# A nanobody against a Nitrosopumilus output domain

The target is the Nitrosopumilus output domain-containing protein from Thermoprotei.

Target sequence: MLEVTATDPCKEVLGKHEDVRLGVAKLLNSIAPWLFQVLNFHFKMKLGKDIVTLLINSPKEFYEALTKIYGELGAEMLIEVLDKKLRELKLVESPTQTLTYIIKYGEDREEICKLLLKIAEKT

Starting nanobody, numbered sequentially: QVQLQESGGGLVQAGGSLRLSCVASGRTEGILSMVWFRQAPGKERKFVAAIGEGRTEYAESVKGRFTISRDNAKNTVHLQMNSLKPEDTAVYYCHSLVPGGFRHYWGKGTQVTVSS

Backbone model:
């Protein structure tokens, strides 16, 4: 039995953490100058964790932290802008599953980690 | 809805000190954080120091030399810059994060020039 044949994408993200961090930074900074650095400071200040760590381990906690900064509508707007940019890059193609849904409800952590790897490869 | 104004930049000799201020005006209730960034000629804008809810963070290159502080009564943040070096030469930008909505604000910057 080959119990190690499936690569855990979240373990792979950890091995490529800096590449993932740079890709996420480029994506966020395309929305507003230095947005990644400002949010990362705030998340480290409030939660002791950087953005990538939150996305890997607890995307729902990431969403909740955004709502404390922007309110629920503001957090949803930010994630919708991210979803639109990711679709322009062909990194998200599902017509029925939005990035807001994936992050907000945290149902598929593995899907988020696969996305992070794609973001790292594109940048 | 929030306006940021930096001040206190200027020309100073290496080893000297300078104190920057960033004043926030407008609807400033609940400002979560104030951040200083700097941009040297031909370089990317880089993080310098941040303050939010009683916590501070500094870039490694300025630790021990720069101190960020906040006067909530005046909606003002200061950056005390000591032991200045020529590599500290840059335009310094203030940034404010305000909760509710997507409210990020930037100042226009203040020039700091450190001569040897």
């Amino acid at each position: 039995m080959l119990e190690v044949t499936a690569t855990d994408p979240c373990k792979e993200v950890l091995g490529k953490h800096e590449d993932v961090r740079l890709g996420v930074a480029k994506l966020l900074n395309s929305i507003a100058p230095w947005l990644f650095q400002v949010l990362n400071f705030h998340f480290k200040m409030k939660l002791g964790k950087d953005i990538v760590t939150l996305l890997i381990n607890s995307p729902k906690e990431f969403y909740e932290a955004l709502t404390k900064i922007y309110g629920e509508l503001g957090a949803e707007m930010l994630i919708e802008v991210l979803d639109k940019k990711l679709r322009e890059l062909k990194l998200v193609e599902s017509p029925t599953q939005t990035l807001t849904y994936i992050i907000k409800y945290g149902e598929d952590r593995e899907e988020i980690c696969k996305l992070l790897l794609k973001i790292a490869e594109k940048t | 809805q929030v306006q940021l104004q930096e001040s206190g930049g200027g020309l100073v000799q290496a080893g000297g000190s300078l104190r920057l201020s960033c004043v926030a005006s407008g609807r400033t209730e609940g400002i979560l954080s104030m951040v200083w960034f700097r941009q040297a000629p031909g370089k990317e804008r880089k993080f310098v120091a941040a303050i939010g809810e009683g916590r501070t963070e500094y870039a490694e290159s300025v630790k021990g030399r720069f101190t960020i502080s906040r006067d909530n009564a005046k909606n003002t943040v200061h950056l005390q810059m000591n032991s200045l070096k020529p590599e500290d030469t840059a335009v310094y930008y203030c940034h404010s994060l305000v909760p509710g909505g997507f409210r990020h604000y930037w100042g226009k910057g203040t020039q700091v020039t450190v001569s040897s």

All structures here are generated by a model, and every effect on binding is predicted from them rather than measured.

## The CDR3 loop

The first candidate carries G100R. G100, in the nanobody's CDR3, makes a backbone-to-backbone hydrogen bond with target I69. The candidate scores below the starting design, and the model cannot place it reliably on the target. Glycine allows close approaches and unusual backbone angles, and this bond may depend on either.

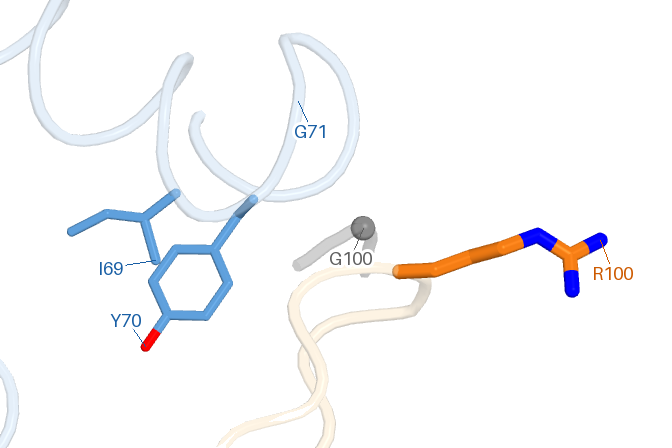
G100R beside target I69, Y70 and G71, with the old side chain in gray, the new one in orange and target residues in blue. Here and below, any dashes link polar atoms that lie close in one sampled model; a bond that most other predictions lack is treated as absent in the text.

H104I replaces a CDR3 histidine that rests against target L35, V38 and Y70 and hydrogen-bonds to Y70. Predicted affinity is lower, and no dependable complex emerges. Isoleucine suits hydrophobic neighbors in principle, but it lacks both the flat ring and the hydrogen-bonding nitrogens, which may matter here.

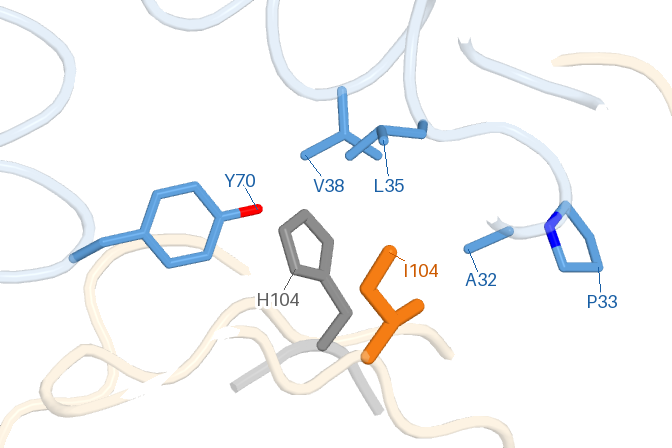
H104I with target L35, V38 and Y70.

P99L changes a CDR3 proline that only grazes target K68 and I69. This candidate comes out behind in the prediction, with its placement uncertain. So light a contact does not explain the loss, though leucine may give up proline's restraint on the loop without offering anything in return.

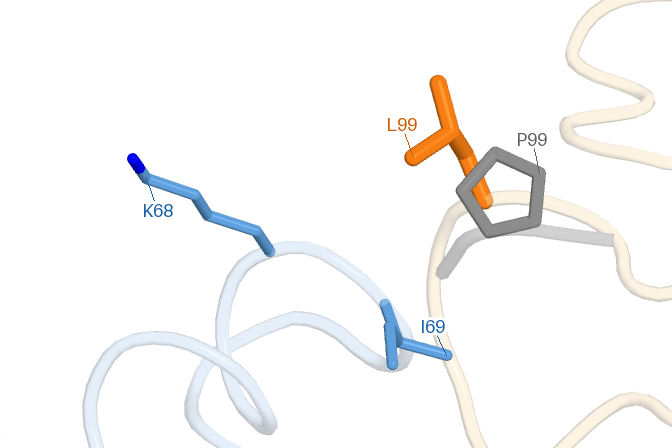
P99L near target K68 and I69.

## CDR2 and the tip of CDR3

In CDR2, R55 lies against target M45 and donates a hydrogen bond to its backbone. The next candidate, R55K, scores above the starting design and becomes the running best. Lysine keeps the packing, the hydrogen bond and the positive charge. Its slimmer end may fit more easily, but the contacts themselves show no reason for the gain.

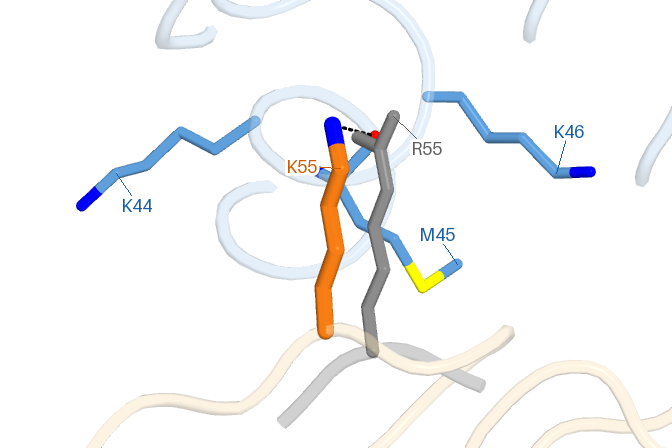
R55K beside target K44, M45 and K46.

A50L/E57F alters two CDR2 residues that both touch target F41, with E57 also forming a salt bridge to target K44. The pair is less likely to bind, by the model, and yields no trustworthy structure. Phenylalanine cannot make the salt bridge, and leucine may crowd F41, so either mutation could be responsible.

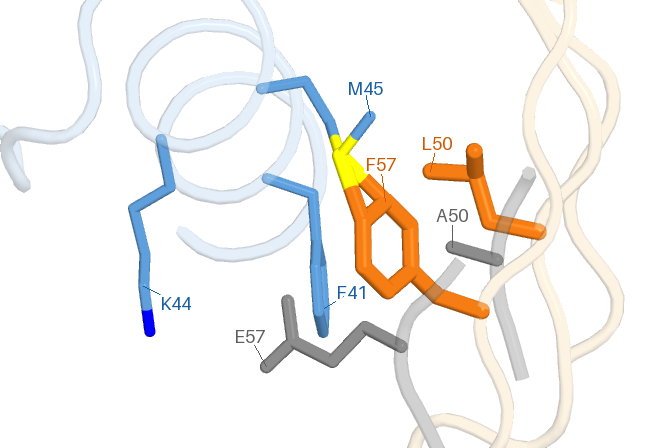
A50L/E57F with target F41, K44 and M45.

G101P puts proline at a CDR3 position whose backbone hydrogen-bonds to that of target Y70. The candidate scores about level with the running best and is not kept. The bond disappears and P101 only brushes target Y70 and G74, while the nanobody's F102 moves from target A32 and L35 toward L78. A stiffer loop may offset the lost bond.

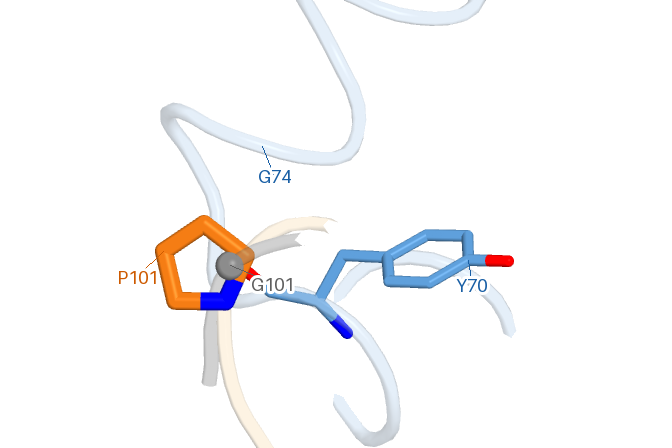
G101P near target Y70 and G74.

G100S returns to the glycine bonded to the backbone of target I69, this time with a small polar side chain. Predicted affinity is lower than for the running best, and the binding mode is unresolved. Since serine shares arginine's outcome, the likely problem is having a side chain here at all.

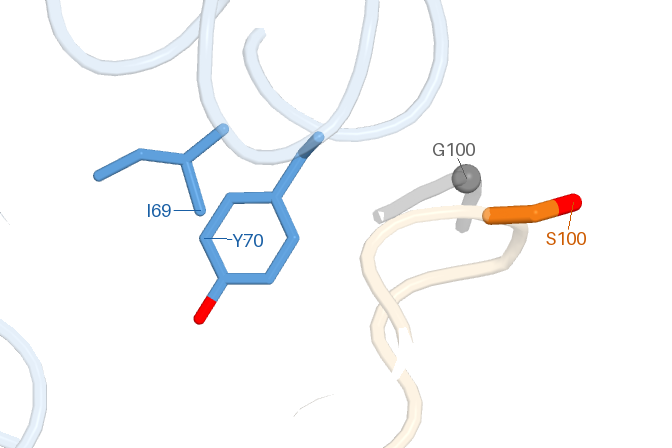
G100S beside target I69 and Y70.

T56L/P99R combines mutations in CDR2 and CDR3. T56 makes only glancing contact with target F41, as P99 does with target K68 and I69. The candidate comes out far ahead in the prediction and becomes the running best.

Both new side chains remain at the fringe, but contacts change elsewhere. The nanobody's K55 gives up its hydrogen bond to target M45 and gains packing on target F41, and framework F47 reaches target Q37. The nanobody's F102 leaves target A32 for W34, which framework R45 releases. The gain may reflect a subtle reseating of the interface, and neither mutation can be credited alone.

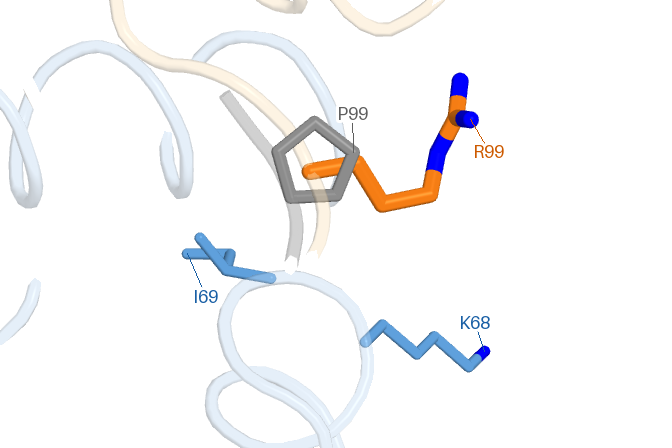
P99R near target K68 and I69.

R99K exchanges one long, positive side chain for another at that light contact with target K68 and I69. Predicted affinity is essentially unchanged, so R99 stays. Lysine skims the same residues, which suggests that nothing depends on arginine's particular hydrogen-bonding geometry.

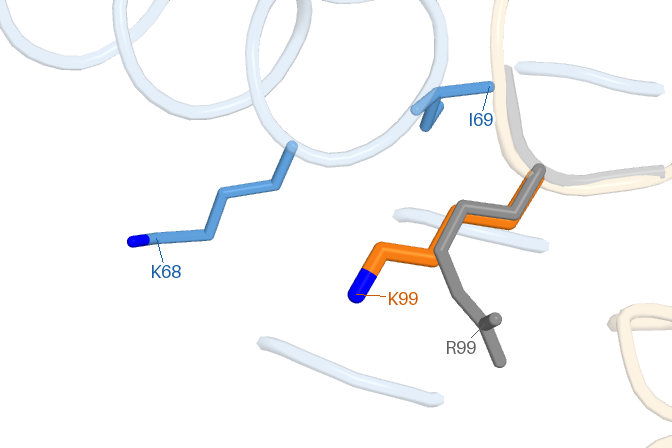
R99K near target K68 and I69.

## CDR1 and the contacts around target I69 and Y70

L32F/R99A changes the CDR1 leucine that nestles against target H42 and I69, along with the arginine beside target K68 and I69. It scores far below the running best. F32 keeps H42 but trades I69 for target K46, A99 retains only a faint touch on I69, and the nanobody's E53 meets target M45. The ring may fit poorly where leucine sat, although removing the arginine could also contribute.

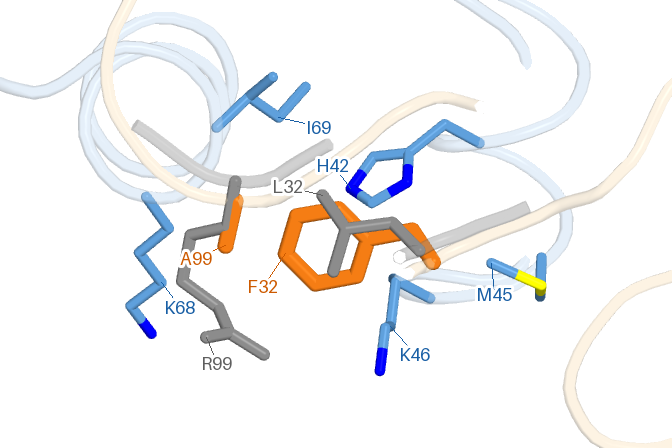
L32F/R99A with target H42, K46, K68 and I69.

G101P is now tried on the design carrying R55K/T56L/P99R, where G101 still bonds to the backbone of target Y70. This time the candidate is more likely to bind, by the model, and it becomes the running best. Proline again loses the bond and lightly touches target Y70 and G74, so direct contacts do not explain the improvement. With P99 replaced, the loop may benefit more from a new source of rigidity. A mutation's predicted effect can depend on the sequence around it.

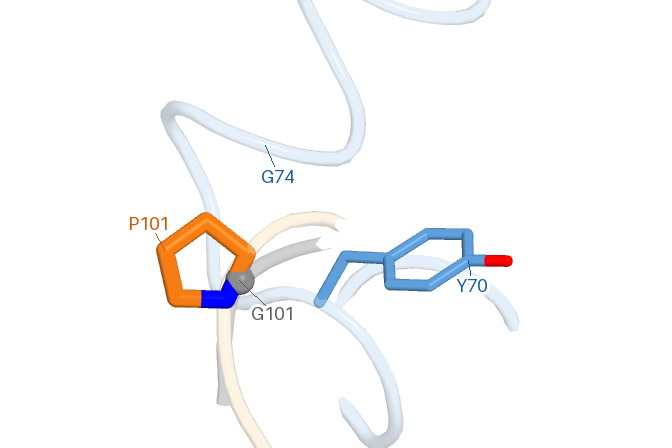
G101P beside target Y70 and G74.

H95Y/F102Y introduces two tyrosines into CDR3, where H95 sits against target W34 and V38 and F102 against target Y70. Predicted affinity is much lower, and the model settles on no reliable arrangement. The larger ring at 95 might crowd the interface, or the hydroxyl at 102 might lack a partner in hydrophobic surroundings. This candidate cannot separate the two.

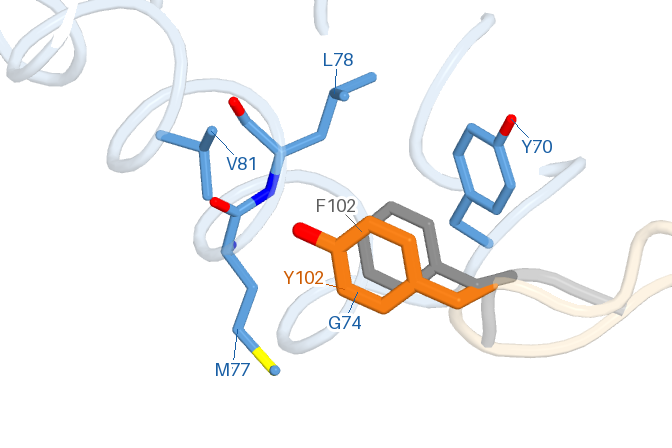
F102Y with target Y70, G74, M77 and L78.

G52P/R103L involves two residues with marginal contacts, G52 in CDR2 with target F41 and M45, and R103 in CDR3 with target Y70. The candidate falls far behind in the prediction and has no convincing docked structure. Such slight contacts cannot account for this. Proline may distort CDR2, or the loss of arginine may alter CDR3's shape or charge.

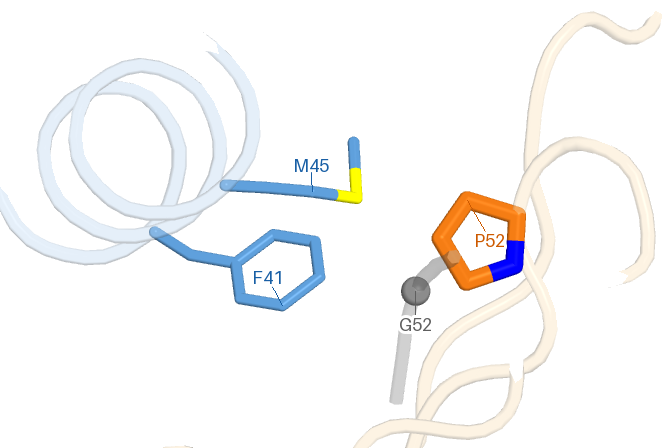
G52P near target F41 and M45.

L32M makes a conservative change to the CDR1 contact with target H42 and I69. It scores below the running best. Methionine reaches the same residues, so any difference is probably one of fit: leucine's compact, branched shape may suit the space better than a flexible chain or the ring tried earlier.

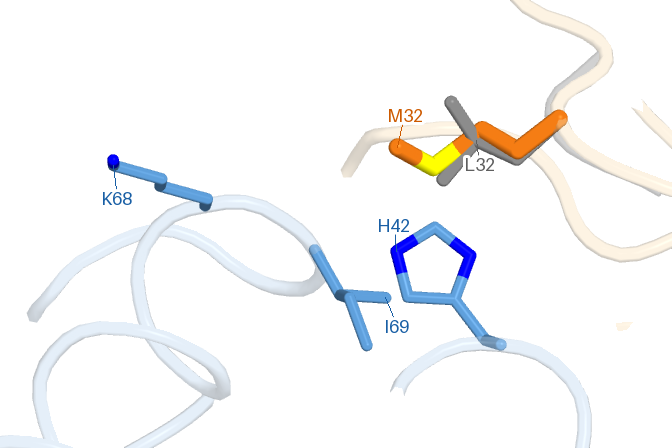
L32M with target H42, K68 and I69.

F102W enlarges the CDR3 ring that leans on target Y70. The prediction puts it about even with the running best, and F102 is retained. Tryptophan keeps Y70 and also reaches target L35. There appears to be room for a bigger aromatic group, but the added contact brings no predicted benefit.

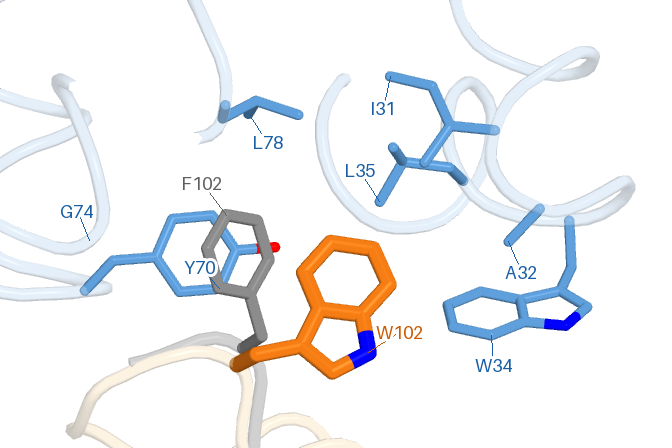
F102W with target W34, L35, Y70 and L78.

## The surface from target V38 to K44, and its neighbor I69

L97D/H104Y changes two CDR3 residues. L97 fits against target V38, H42 and I69, while H104 now touches target W34 and Y70 and hydrogen-bonds to Y70. The candidate is far less likely to bind, by the model.

The nanobody shifts on the target. D97 touches and hydrogen-bonds to H42 but loses V38 and I69. Y104 leaves Y70, lying against target L35 and V38 and bonding to the backbone of target P33. The nanobody's L32 and S33 lose their contacts, while its framework E44 forms a salt bridge with target R21. These new polar links apparently cannot replace the original packing. A charge in leucine's hydrophobic site is a plausible cause, though Y104 may share the blame.

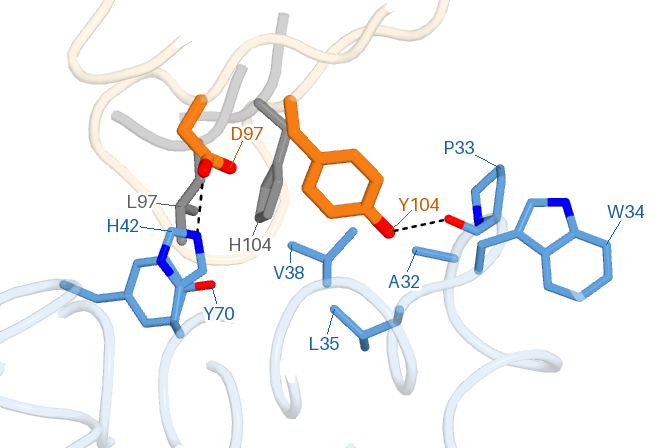
L97D/H104Y with target P33, L35, V38, H42 and Y70.

L97Y/R99G again changes the leucine against target V38, H42 and I69, now together with the arginine at the edge near target K68. Predicted affinity is much lower, and the model is unsure where the nanobody sits. Tyrosine may be too bulky for the site, and glycine may loosen the loop, but their effects are not isolated.

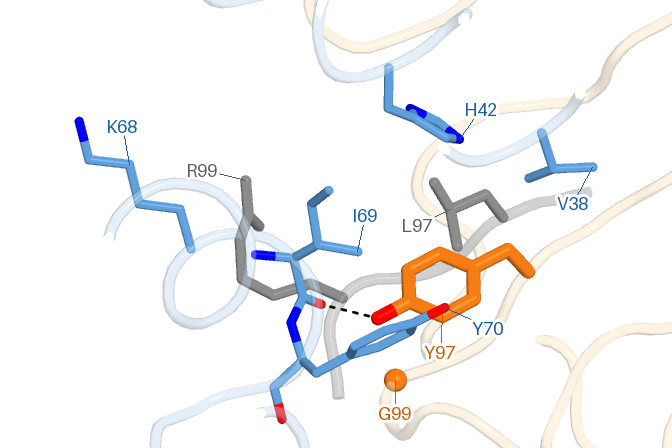
L97Y/R99G with target V38, H42, K68 and I69.

E57Y replaces the CDR2 glutamate that lies against target F41 and pairs with target K44. The candidate scores far below the running best. Tyrosine touches target F41 and M45, but the salt bridge is gone and the nanobody moves. Its L32 leaves target H42 and I69, and its E44 again finds target R21. Together with the candidate containing E57F, this suggests that the charge pair helps hold the nanobody in position and that an aromatic ring is a poor substitute.

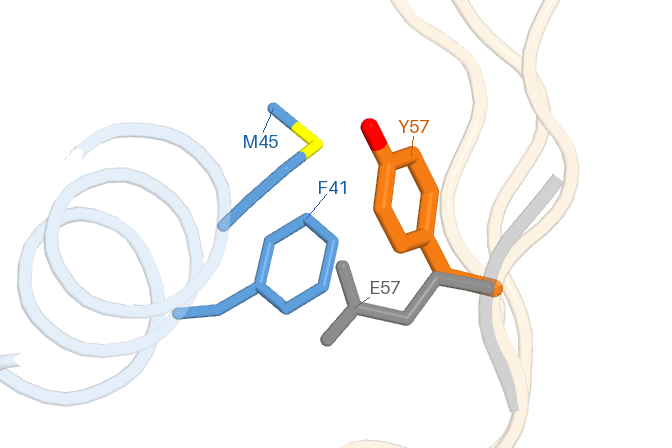
E57Y with target F41 and M45, the old binder laid onto the new pose.

G100Q places a longer, neutral side chain on the glycine that bonds to the backbone of target I69. It comes out far behind in the prediction. Q100 makes no consistent contact with the target, and the nanobody's L32 loses I69 too. As with arginine and serine, the loop probably needs glycine to make its close approach.

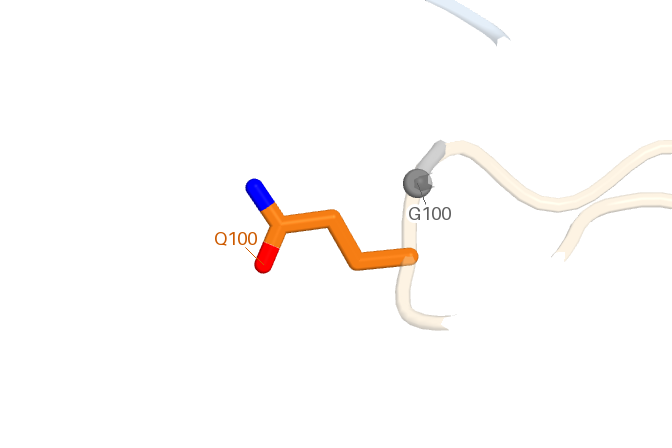
G100Q, with the old binder laid onto the new pose and no target residue close enough to be drawn.

## The whole interface

The best design overall carries R55K/T56L/P99R/G101P. Its predicted affinity is far higher than that of the starting nanobody, and its interface is modelled with confidence.

Final sequence: QVQLQESGGGLVQAGGSLRLSCVASGRTEGILSMVWFRQAPGKERKFVAAIGEGKLEYAESVKGRFTISRDNAKNTVHLQMNSLKPEDTAVYYCHSLVRGPFRHYWGKGTQVTVSS

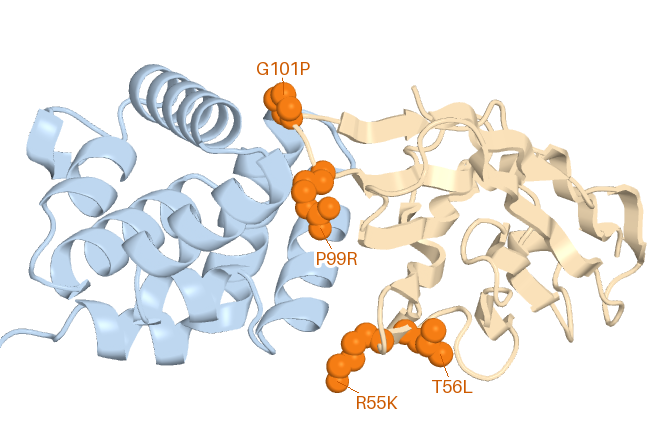
The final complex, with the target in pale blue, the nanobody in pale orange and the side chains that differ from the start as orange spheres.

The predictions favor a binder that covers a largely hydrophobic surface, formed by target W34, V38, F41, M45, I69 and Y70, and adds well-placed polar contacts. The nanobody's F37, H95 and W106 meet target W34, while its S33, A50 and K55 gather around target F41. Leucine is preferred at binder position 32, and apparently at 97, for packing against target H42 and I69. Position 102 accepts phenylalanine or tryptophan against target Y70.

Among the polar contacts, the model favors glutamate at binder position 57 for target K44, histidine at 104 for target Y70, and glycine at 100 for the backbone bond to target I69. At the margins, it prefers lysine to arginine at 55. It also favors leucine at 56 combined with arginine or lysine at 99, and in that setting proline at 101.

The predictions argue against adding a side chain at 100, exchanging the charge at 57 for a ring, or replacing L32 with methionine. Less certainly, because the evidence comes from paired mutations, they discourage charge or bulk at 97 and larger side chains at 32, 50 and 95.